# Editing a nanobody against KHG/KDPG aldolase

The target is KHG/KDPG aldolase from Actinomycetes: MPPAPAPSPDPLLTALRRHRLVAILRTRTEAPLLDVIRVLADAGVRIVEVTVPTPGSTGAIRTAAAELGPEVLVGAGTVTRAEEVTRTAEAGGRFIVCPHTDPALIGAARAAGLGSLPGAYTPTEALTAWRCSASAVKIFPASQLGPRYVADLAAPLPDLPVVPTGGVEVCDIAPYREAGATAVAVSSPLIGDALAGGSLAELHRRARRYVHAAEGAPV

The starting nanobody, numbered sequentially along its chain, is: QLQLVESGGGLVQPGGSLRLSCEASGFNVSDYSMYWYRQAPGKQRELVAFIIRSGIIDYADSVKGRFTISRDNAKNTVYLQMNSLRPEDTAIYYCVTRELTFDGTEDYWGKGTPVTVSS

A model of the two together, with the target as the first chain:
């Protein structure tokens, strides 16, 4: 039997390792999603998640994916159903993010050519997600776990790429990186009130701070 | 050779106006994000205004309603119209653009044009 060909690089994992930052757009009301995504991308954010419950999320993903090109990965978050995976792929999205570990959703993402970032709270969930070929594992909610948990998880599972998510602020980026996180995912502390009509100049300033911190620069 | 040359700074009384100009060479201002930053004595540089590549314009809260950024593509120039000037607007004003590369971003700064607002 011939040996299997070497697997292609996972574009989401590659981007996570390079850029170390995911911005999450989440709101329950109509919001200027595309303008916020454009400002984030201009500031240097390269991985953007728009949650499925956010009004207009699929349309924003479609337009952003077409407009920003392959250097900016746009994906759907809070994915809990297989049809949402299909919808994301059809919109030109590049990845899905789940709050939980569901092997069927991870498999569906892989079959659609998408990266996946399933959520895990425990080592069993994290290892399950990784063995299902997730791109990386979202450690969620990170506000309940912290960098010490990430370091403790990394001791038995040193090759597991993890992305702490939930309550992560700019000052947390260096501690999580030192604990072994591959990247962090940030919502409210980065986005502020921009989805509620707040200043895009302030959003740009905050995003520049997060990008610099993710690259290892002092905040 | 991306180059940015600012002009139009000077001494002005409170309540006065100035228009700063930034002439670009080596690229078209219509294809790049363009920023105005300022640095007051003893302070960090702060973003004042931008036109990003998609055309979105915004301002720092401290200057919103008083300052207007614009561009003239035929002259390859970006402007900052500064009205109702205050002493706290005293700073060196910089025109900035940013180039995105595979290795990250590279910022290009002009030499700056000083603005002094005092009676």
């Amino acid at each position: 039997m011939p040996p299997a060909p070497a697997p292609s690089p996972d574009p989401l994992l590659t981007a996570l390792r390079r850029h170390r930052l995911v911005a999450i757009l989440r709101t329950r009301t109509e919001a200027p999603l595309l303008d916020v995504i454009r400002v984030l991308a201009d500031a240097g954010v390269r991985i953007v998640e728009v949650t499925v419950p956010t009004p207009g999320s699929t349309g924003a993903i479609r337009t952003a994916a077409a407009e920003l090109g392959p250097e900016v990965l746009v994906g759907a978050g809070t994915v809990t159903r297989a049809e949402e995976v299909t919808r994301t792929a059809e919109a030109g999205g590049r990845f899905i993010v789940c709050p939980h570990t569901d092997p069927a959703l991870i498999g569906a993402a892989r079959a659609a050519g998408l990266g996946s970032l399933p959520g895990a709270y425990t080592p069993t969930e994290a290892l399950t997600a990784w063995r299902c070929s997730a791109s990386a594992v979202k450690i969620f909610p990170a506000s309940q776990l912290g960098p010490r948990y990430v370091a403790d998880l990394a001791a038995p599972l040193p090759d597991l790429p993890v992305v702490p998510t939930g309550g992560v602020e700019v000052c947390d980026i260096a501690p999580y990186r030192e604990a072994g996180a591959t990247a962090v995912a940030v919502s409210s502390p980065l986005i502020g009130d921009a989805l509620a009509g707040g200043s895009l100049a302030e959003l740009h300033r905050r995003a520049r701070r997060y990008v610099h911190a993710a690259e290892g620069a002092p905040v | 050779q991306l180059q940015l040359v600012e002009s139009g700074g000077g001494l002005v009384q409170p309540g006065g106006s100035l228009r700063l100009s930034c002439e670009a060479s080596g690229f078209n201002v219509s294809d790049y994000s363009m920023y105005w930053y300022r640095q007051a004595p003893g302070k960090q540089r702060e973003l004042v205004a931008f036109i990003i590549r998609s055309g979105i314009i915004d301002y720092a809260d401290s200057v919103k309603g008083r300052f207007t950024i614009s561009r003239d593509n035929a002259k390859n120039t970006v402007y900052l119209q500064m009205n109702s000037l205050r002493p706290e607007d005293t700073a060196i004003y910089y025109c900035v653009t940013r180039e995105l590369t595979f290795d990250g971003t590279e910022d290009y700064w002009g030499k700056g044009t000083p603005v002094t607002v005092s009676s």

All structures and effects on binding described here are computed predictions, not laboratory measurements.

## L100N and T105N

What happens when L100N and T105N put asparagines into the binder's CDR3 loop? Predicted affinity increases, and this variant becomes the incumbent, the design on which further edits are made.

The binder's Leu100 only grazes target Arg46, whereas Asn100 hydrogen-bonds to the backbone of target Asp42. Position 105 stays at the fringe of the interface. Elsewhere, binder Arg53 gains a salt bridge with target Glu71, and binder Phe102 settles against target Ala15. An amide that can pair with the target's backbone is a plausible cause, though the trial does not separate the edits.

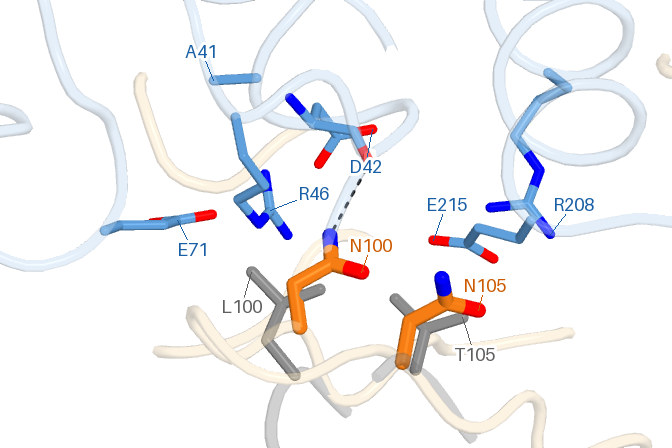
L100N and T105N, with old side chains in gray, new ones in orange and target residues, including Asp42, Arg46 and Glu215, in blue. Throughout, dashed lines are the polar contacts of just the one model drawn; some don't hold up in repeat predictions, and the text doesn't count them.

## I56V, T101N and F102W

How does the design fare with I56V in CDR2 and T101N and F102W in CDR3? Predicted affinity is essentially unchanged, so the incumbent stays.

The binder's Trp102 keeps the phenylalanine's contacts with target Ala15, His19 and Glu71 and extends to Leu73. The shorter Val56 still meets target Asp35 but no longer reaches Arg38 or Val39. Binder position 101 bonds to target Arg46 through its backbone with either side chain. Packing gained in one place may cancel packing lost in another.

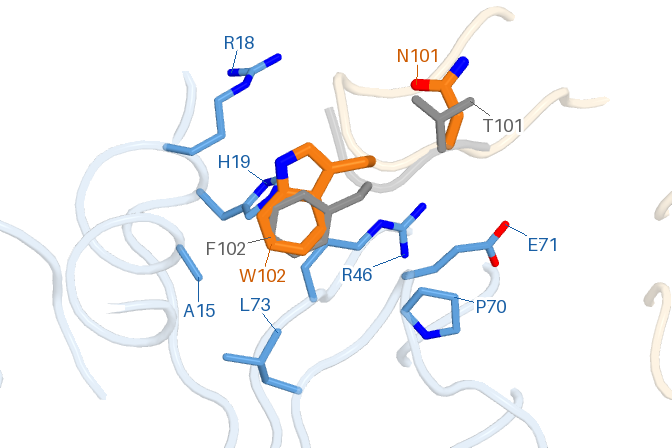
F102W and T101N, with target residues including His19, Arg46 and Leu73.

## S33G and D103Y

What comes of pairing S33G in CDR1 with D103Y in CDR3? The modelled interface deteriorates, and neither edit is kept.

The binder's Ser33 hydrogen-bonds to Asp42 on a target helix, and glycine, lacking the hydroxyl, loses that bond. Binder Tyr103 retains the backbone bond to target Arg18 and adds packing against it. The lost serine bond, or glycine's extra flexibility, probably outweighs anything the tyrosine adds.

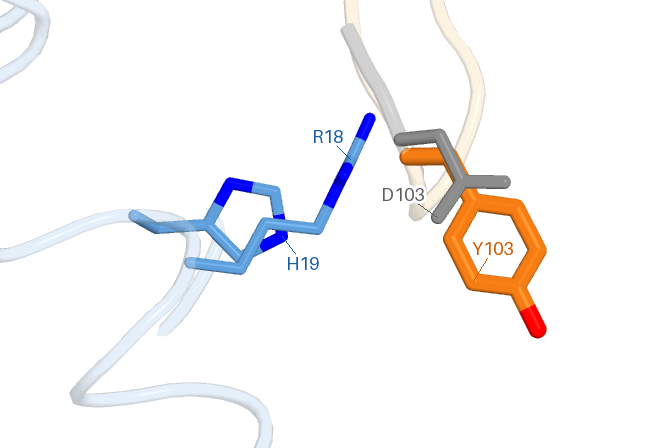
D103Y beside target Arg18 and His19.

## I52Y and D103Q

And if I52Y in CDR2 accompanies D103Q in CDR3? The result is a large predicted loss, and the incumbent stands.

The binder's Ile52 nestles against Arg38, Val39 and Asp42 on a target helix, while its Asp103 makes a backbone bond to target Arg18. The variant cannot be placed reliably on the target, so there are no new contacts to compare. Tyrosine may be too bulky at position 52, but this trial cannot clear the glutamine.

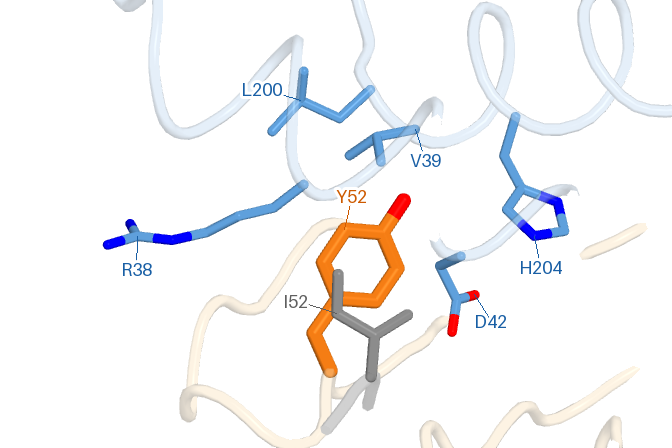
I52Y, with target residues including Arg38, Val39 and Asp42.

## D58L, R98Q and F102M

What do D58L in CDR2 and R98Q and F102M in CDR3 do together? They are expected to reduce affinity sharply, and all are dropped.

The binder's Asp58 hydrogen-bonds to the backbone of target Leu200 and Ala201, at the start of a helix, where a carboxylate typically suits the exposed NH groups. Leucine keeps the packing but cannot make the bonds. Binder Met102 gives up the ring's contacts and merely brushes target Arg18. Gln98 removes a positive charge close to target Arg208, but also the packing against it.

The binder's Tyr35, Leu47 and Phe50 lose contacts with target His204, Ala201 and Leu200, respectively. Such widespread loosening cannot be assigned to one edit.

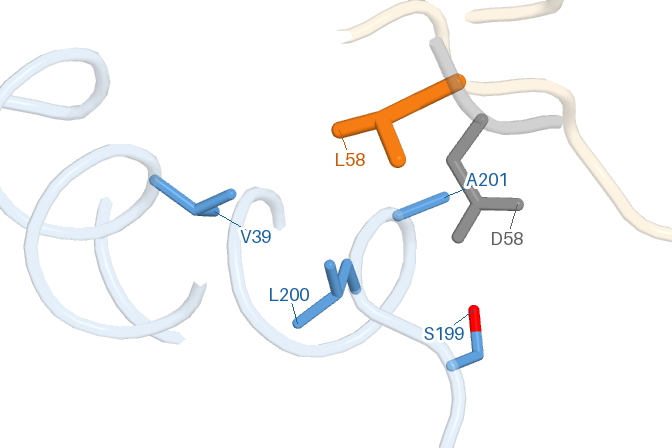
D58L, with target Val39, Ser199, Leu200 and Ala201.

## I52F

What does the CDR2 edit I52F do by itself? Predicted affinity decreases steeply, so isoleucine stays.

Where the incumbent fits Ile52 against target Arg38, Val39 and Asp42, the variant has no dependable bound arrangement. Phenylalanine is hydrophobic too, which points to size and shape: a broad, rigid ring apparently fits poorly against this helix. The same reasoning would account for the earlier tyrosine variant.

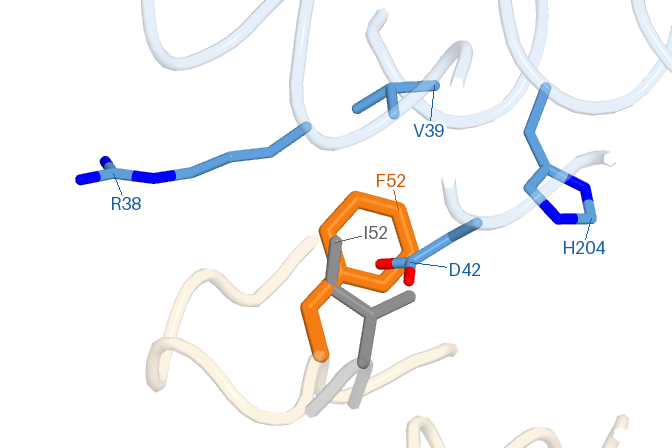
I52F among target Arg38, Val39, Asp42 and His204.

## F102W

How does F102W in CDR3 behave without its earlier companions? The modelled interface improves, and the edit joins the incumbent.

The binder's Trp102 preserves the backbone bond to target His19 and the packing with Ala15, His19 and Glu71, while also reaching Arg46 and Leu73. Its larger indole ring seems to cover this patch more fully, since even charged residues offer carbon-rich stems to lie against. In hindsight, I56V, T101N or both probably masked this benefit.

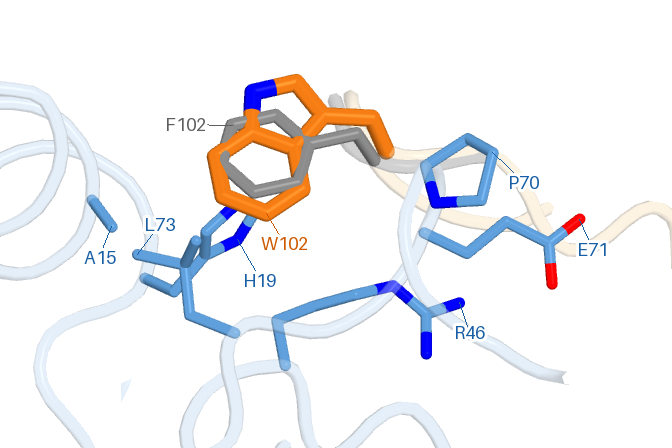
F102W, with target residues including Ala15, His19, Arg46, Glu71 and Leu73.

## S30G, T101S and G104S

What follows from S30G in CDR1 with T101S and G104S in CDR3? They bring a predicted gain, and all are carried forward.

The binder's Gly104 only skims target Arg18 and Arg46, but Ser104 forms a backbone hydrogen bond to Arg46, and Ser101 keeps the one threonine makes. Binder Asn100 gains bonds to target Arg46 and the backbone of Ala41, and binder Asn105 now bonds to target Glu215. Position 30 has no consistent contact before or after. Replacing a flexible glycine may steady CDR3 and align its polar groups, although no single edit can claim the credit.

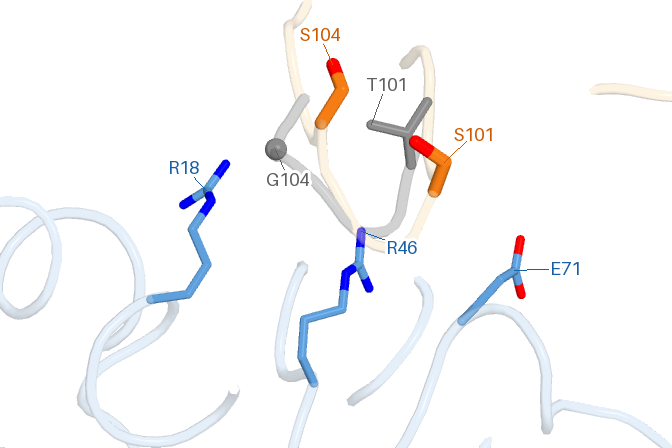
T101S and G104S, with target Arg18, Arg46 and Glu71.

## R53H

What is the effect of R53H in CDR2? It is expected to reduce affinity, and the incumbent keeps its arginine.

Histidine is shorter and mostly uncharged, and the salt bridge to target Glu71 gives way to a glancing contact with Asp42. The binder's Asn100 also loses its bonds to target Ala41 and Arg46, as does Ser101 to Arg46. The salt bridge may therefore help hold neighbouring CDR3 in position.

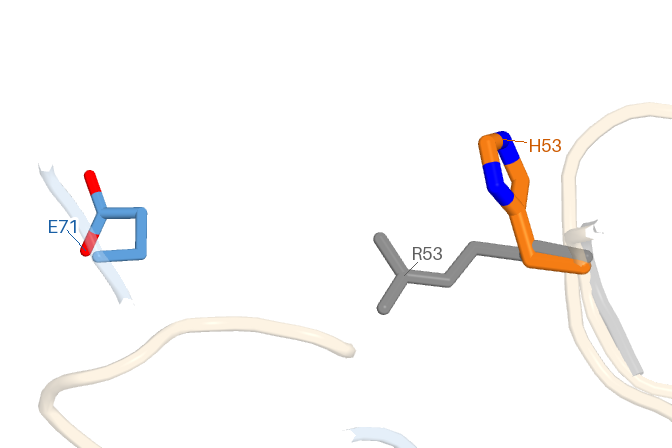
R53H beside target Glu71.

## W102N

What if W102N places a small polar side chain in CDR3? Predicted affinity decreases, and tryptophan is retained.

In the incumbent, Trp102 spreads across target Ala15, His19, Arg46, Glu71, Val72 and Leu73. Asparagine makes only faint contacts and loses the backbone bond to His19. The binder's Asn100 and Ser101 shed the same bonds as with R53H, suggesting that the ring supports the loop as well as burying surface.

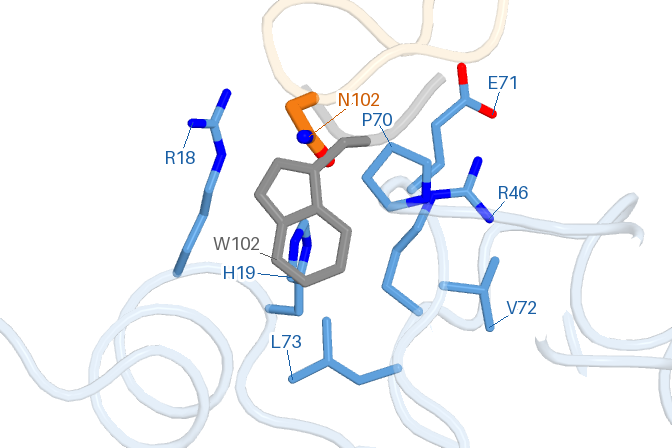
W102N, with target residues including His19, Glu71, Val72 and Leu73.

## N100S and N105L

Where do the CDR3 edits N100S and N105L leave the design? The modelled interface is about as good as before, and the incumbent remains.

The binder's Ser100 loses the bonds to the backbone of target Ala41 and Asp42, but still bonds to Arg46 and picks up Glu71. Leu105 exchanges a bond to target Glu215 for packing against Gly44, and binder Ser104 lets go of target Arg46. These trades appear to balance, so asparagine is not the only workable choice at these positions.

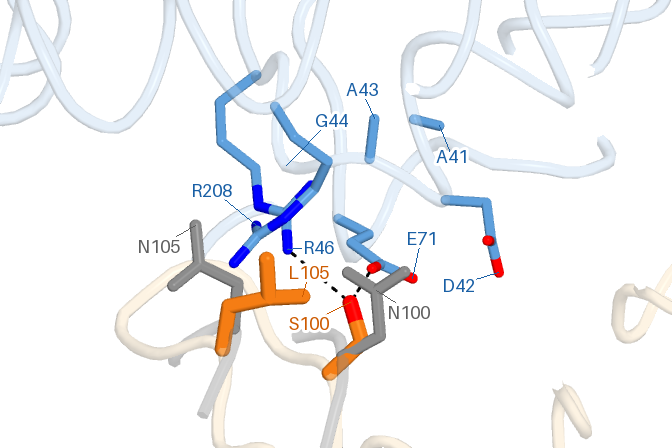
N100S and N105L, with target residues including Asp42, Gly44, Arg46 and Glu71.

## I52Y, R98H and W102V

How does I52Y in CDR2 combine with R98H and W102V in CDR3? The modelled interface deteriorates severely, and the edits are discarded.

No trustworthy complex emerges, so only the old contacts offer clues. By now the binder's Arg98 forms a salt bridge with target Asp42 and bonds to its backbone, which histidine would struggle to reproduce. Valine offers far less surface than Trp102, and position 52 again carries a ring. Any of these could contribute.

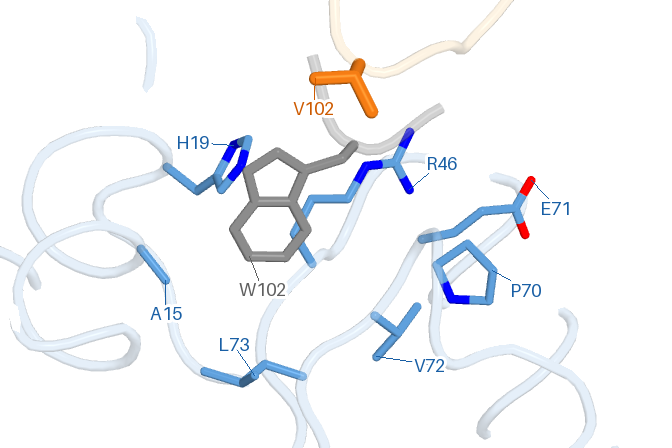
W102V laid onto the earlier design's pose, with target residues including His19, Arg46 and Leu73.

## I52L, S104E and N105H

What about I52L in CDR2 alongside S104E and N105H in CDR3? Predicted affinity decreases greatly, leaving the incumbent in place.

The binder's Leu52 still meets target Val39 and Asp42 but misses Arg38. Glu104 loses the backbone bond to target Arg46 and scarcely reaches Arg18, while His105 maintains the bond to target Glu215. Altered branching at 52 and a longer, charged residue at 104 are both suspects, though these modest contact changes do not fully explain so large a drop.

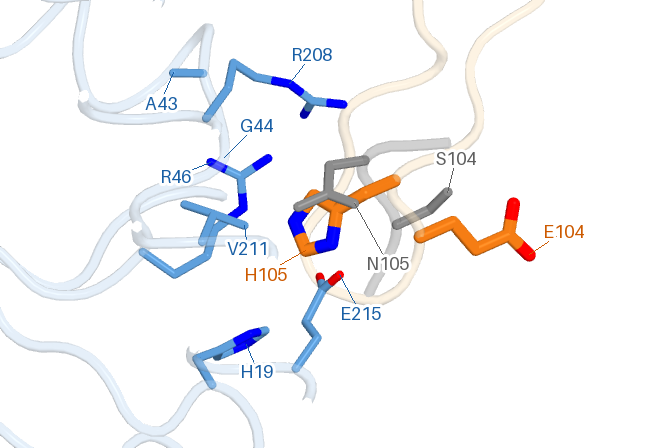
N105H and S104E, with target residues including Arg46, Arg208 and Glu215.

## F50Y, Y59I and N105W

How does the design respond to F50Y and Y59I in CDR2 plus N105W in CDR3? It suffers a large predicted loss, and nothing is adopted.

In the incumbent, Phe50 rests against target Leu200, Ala201 and His204, Tyr59 is peripheral, and Asn105 bonds to target Glu215. The variant's placement is too uncertain to read. Burying an unpartnered hydroxyl at position 50 could be costly, but the other edits may matter as well.

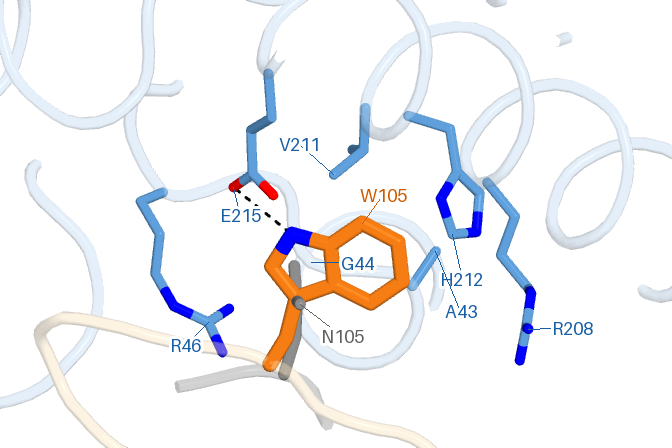
N105W, with target residues including Arg208, Val211 and Glu215.

## Y35H and F50Y

What happens when F50Y in CDR2 is paired instead with Y35H in CDR1? The pair is expected to reduce affinity drastically, so the incumbent holds.

Again the prediction settles on no clear binding mode. The binder's Tyr35 normally links two target helices, bonding to Asp42 and leaning on His204, and histidine may be too short to do both. F50Y is common to this trial and the previous one, but is never tested alone.

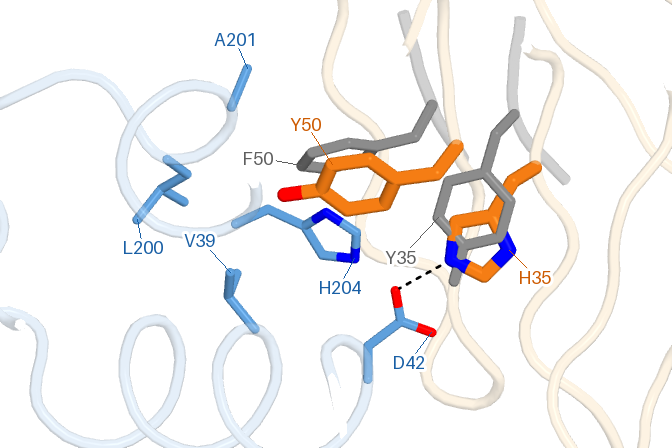
F50Y and Y35H, with target residues including Asp42, Leu200 and His204.

## S33M and S104G

What results from S33M in CDR1 and S104G in CDR3? The modelled interface deteriorates badly, and both serines stay.

The edits replace binder residues that bond to target Asp42 and Arg46, respectively, and the variant finds no convincing position on the target. Earlier incumbents form an interface with Gly104, so methionine is the likelier culprit: it lacks serine's hydroxyl and may crowd Asp42.

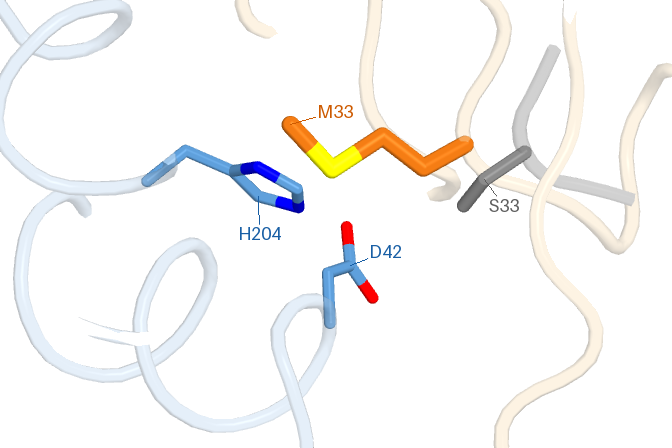
S33M beside target Asp42 and His204.

## What this target wants from a binder

The best design carries S30G, L100N, T101S, F102W, G104S and T105N, and its predicted binding is far better than that of the starting nanobody.

Its sequence is: QLQLVESGGGLVQPGGSLRLSCEASGFNVGDYSMYWYRQAPGKQRELVAFIIRSGIIDYADSVKGRFTISRDNAKNTVYLQMNSLRPEDTAIYYCVTRENSWDSNEDYWGKGTPVTVSS

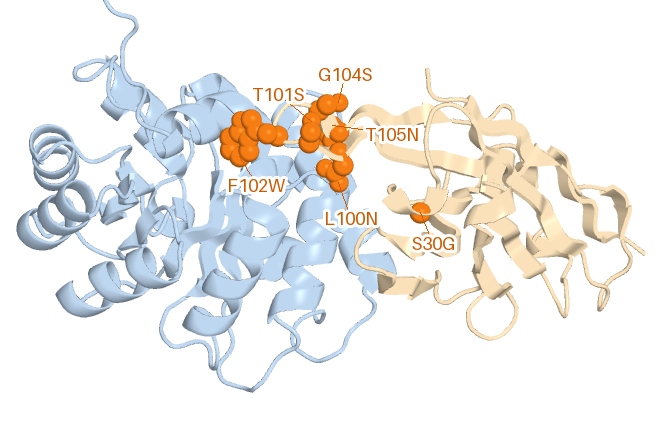
The final complex, with the target in pale blue, the binder in pale orange and the side chains that differ from the start as orange spheres.

The predictions favor a binder that surrounds target Asp42 with polar partners: a small hydroxyl at Ser33, a longer-reaching one at Tyr35 and a positive charge at Arg98. Along that same target helix, they favor branched hydrophobic side chains at binder Ile52 and Ile56. The helix beginning near target Leu200 is met by the binder's Phe50 ring and Asp58 carboxylate.

On the patch around target His19 and Leu73, the predictions favor a large aromatic at binder position 102, with tryptophan the best of those tried, and binder Arg53 pairing with target Glu71. The surrounding CDR3 does well with small polar residues and a shape that lets it hydrogen-bond to target Arg46, with some latitude at binder positions 100 and 105.

The clearest things to avoid, each a predicted loss by itself, are a phenyl ring at binder position 52, histidine in place of Arg53 and a small polar replacement for Trp102. Replacing the binder's Ser33, Tyr35, Phe50 or Asp58 also looks risky, though that evidence comes only from combined edits.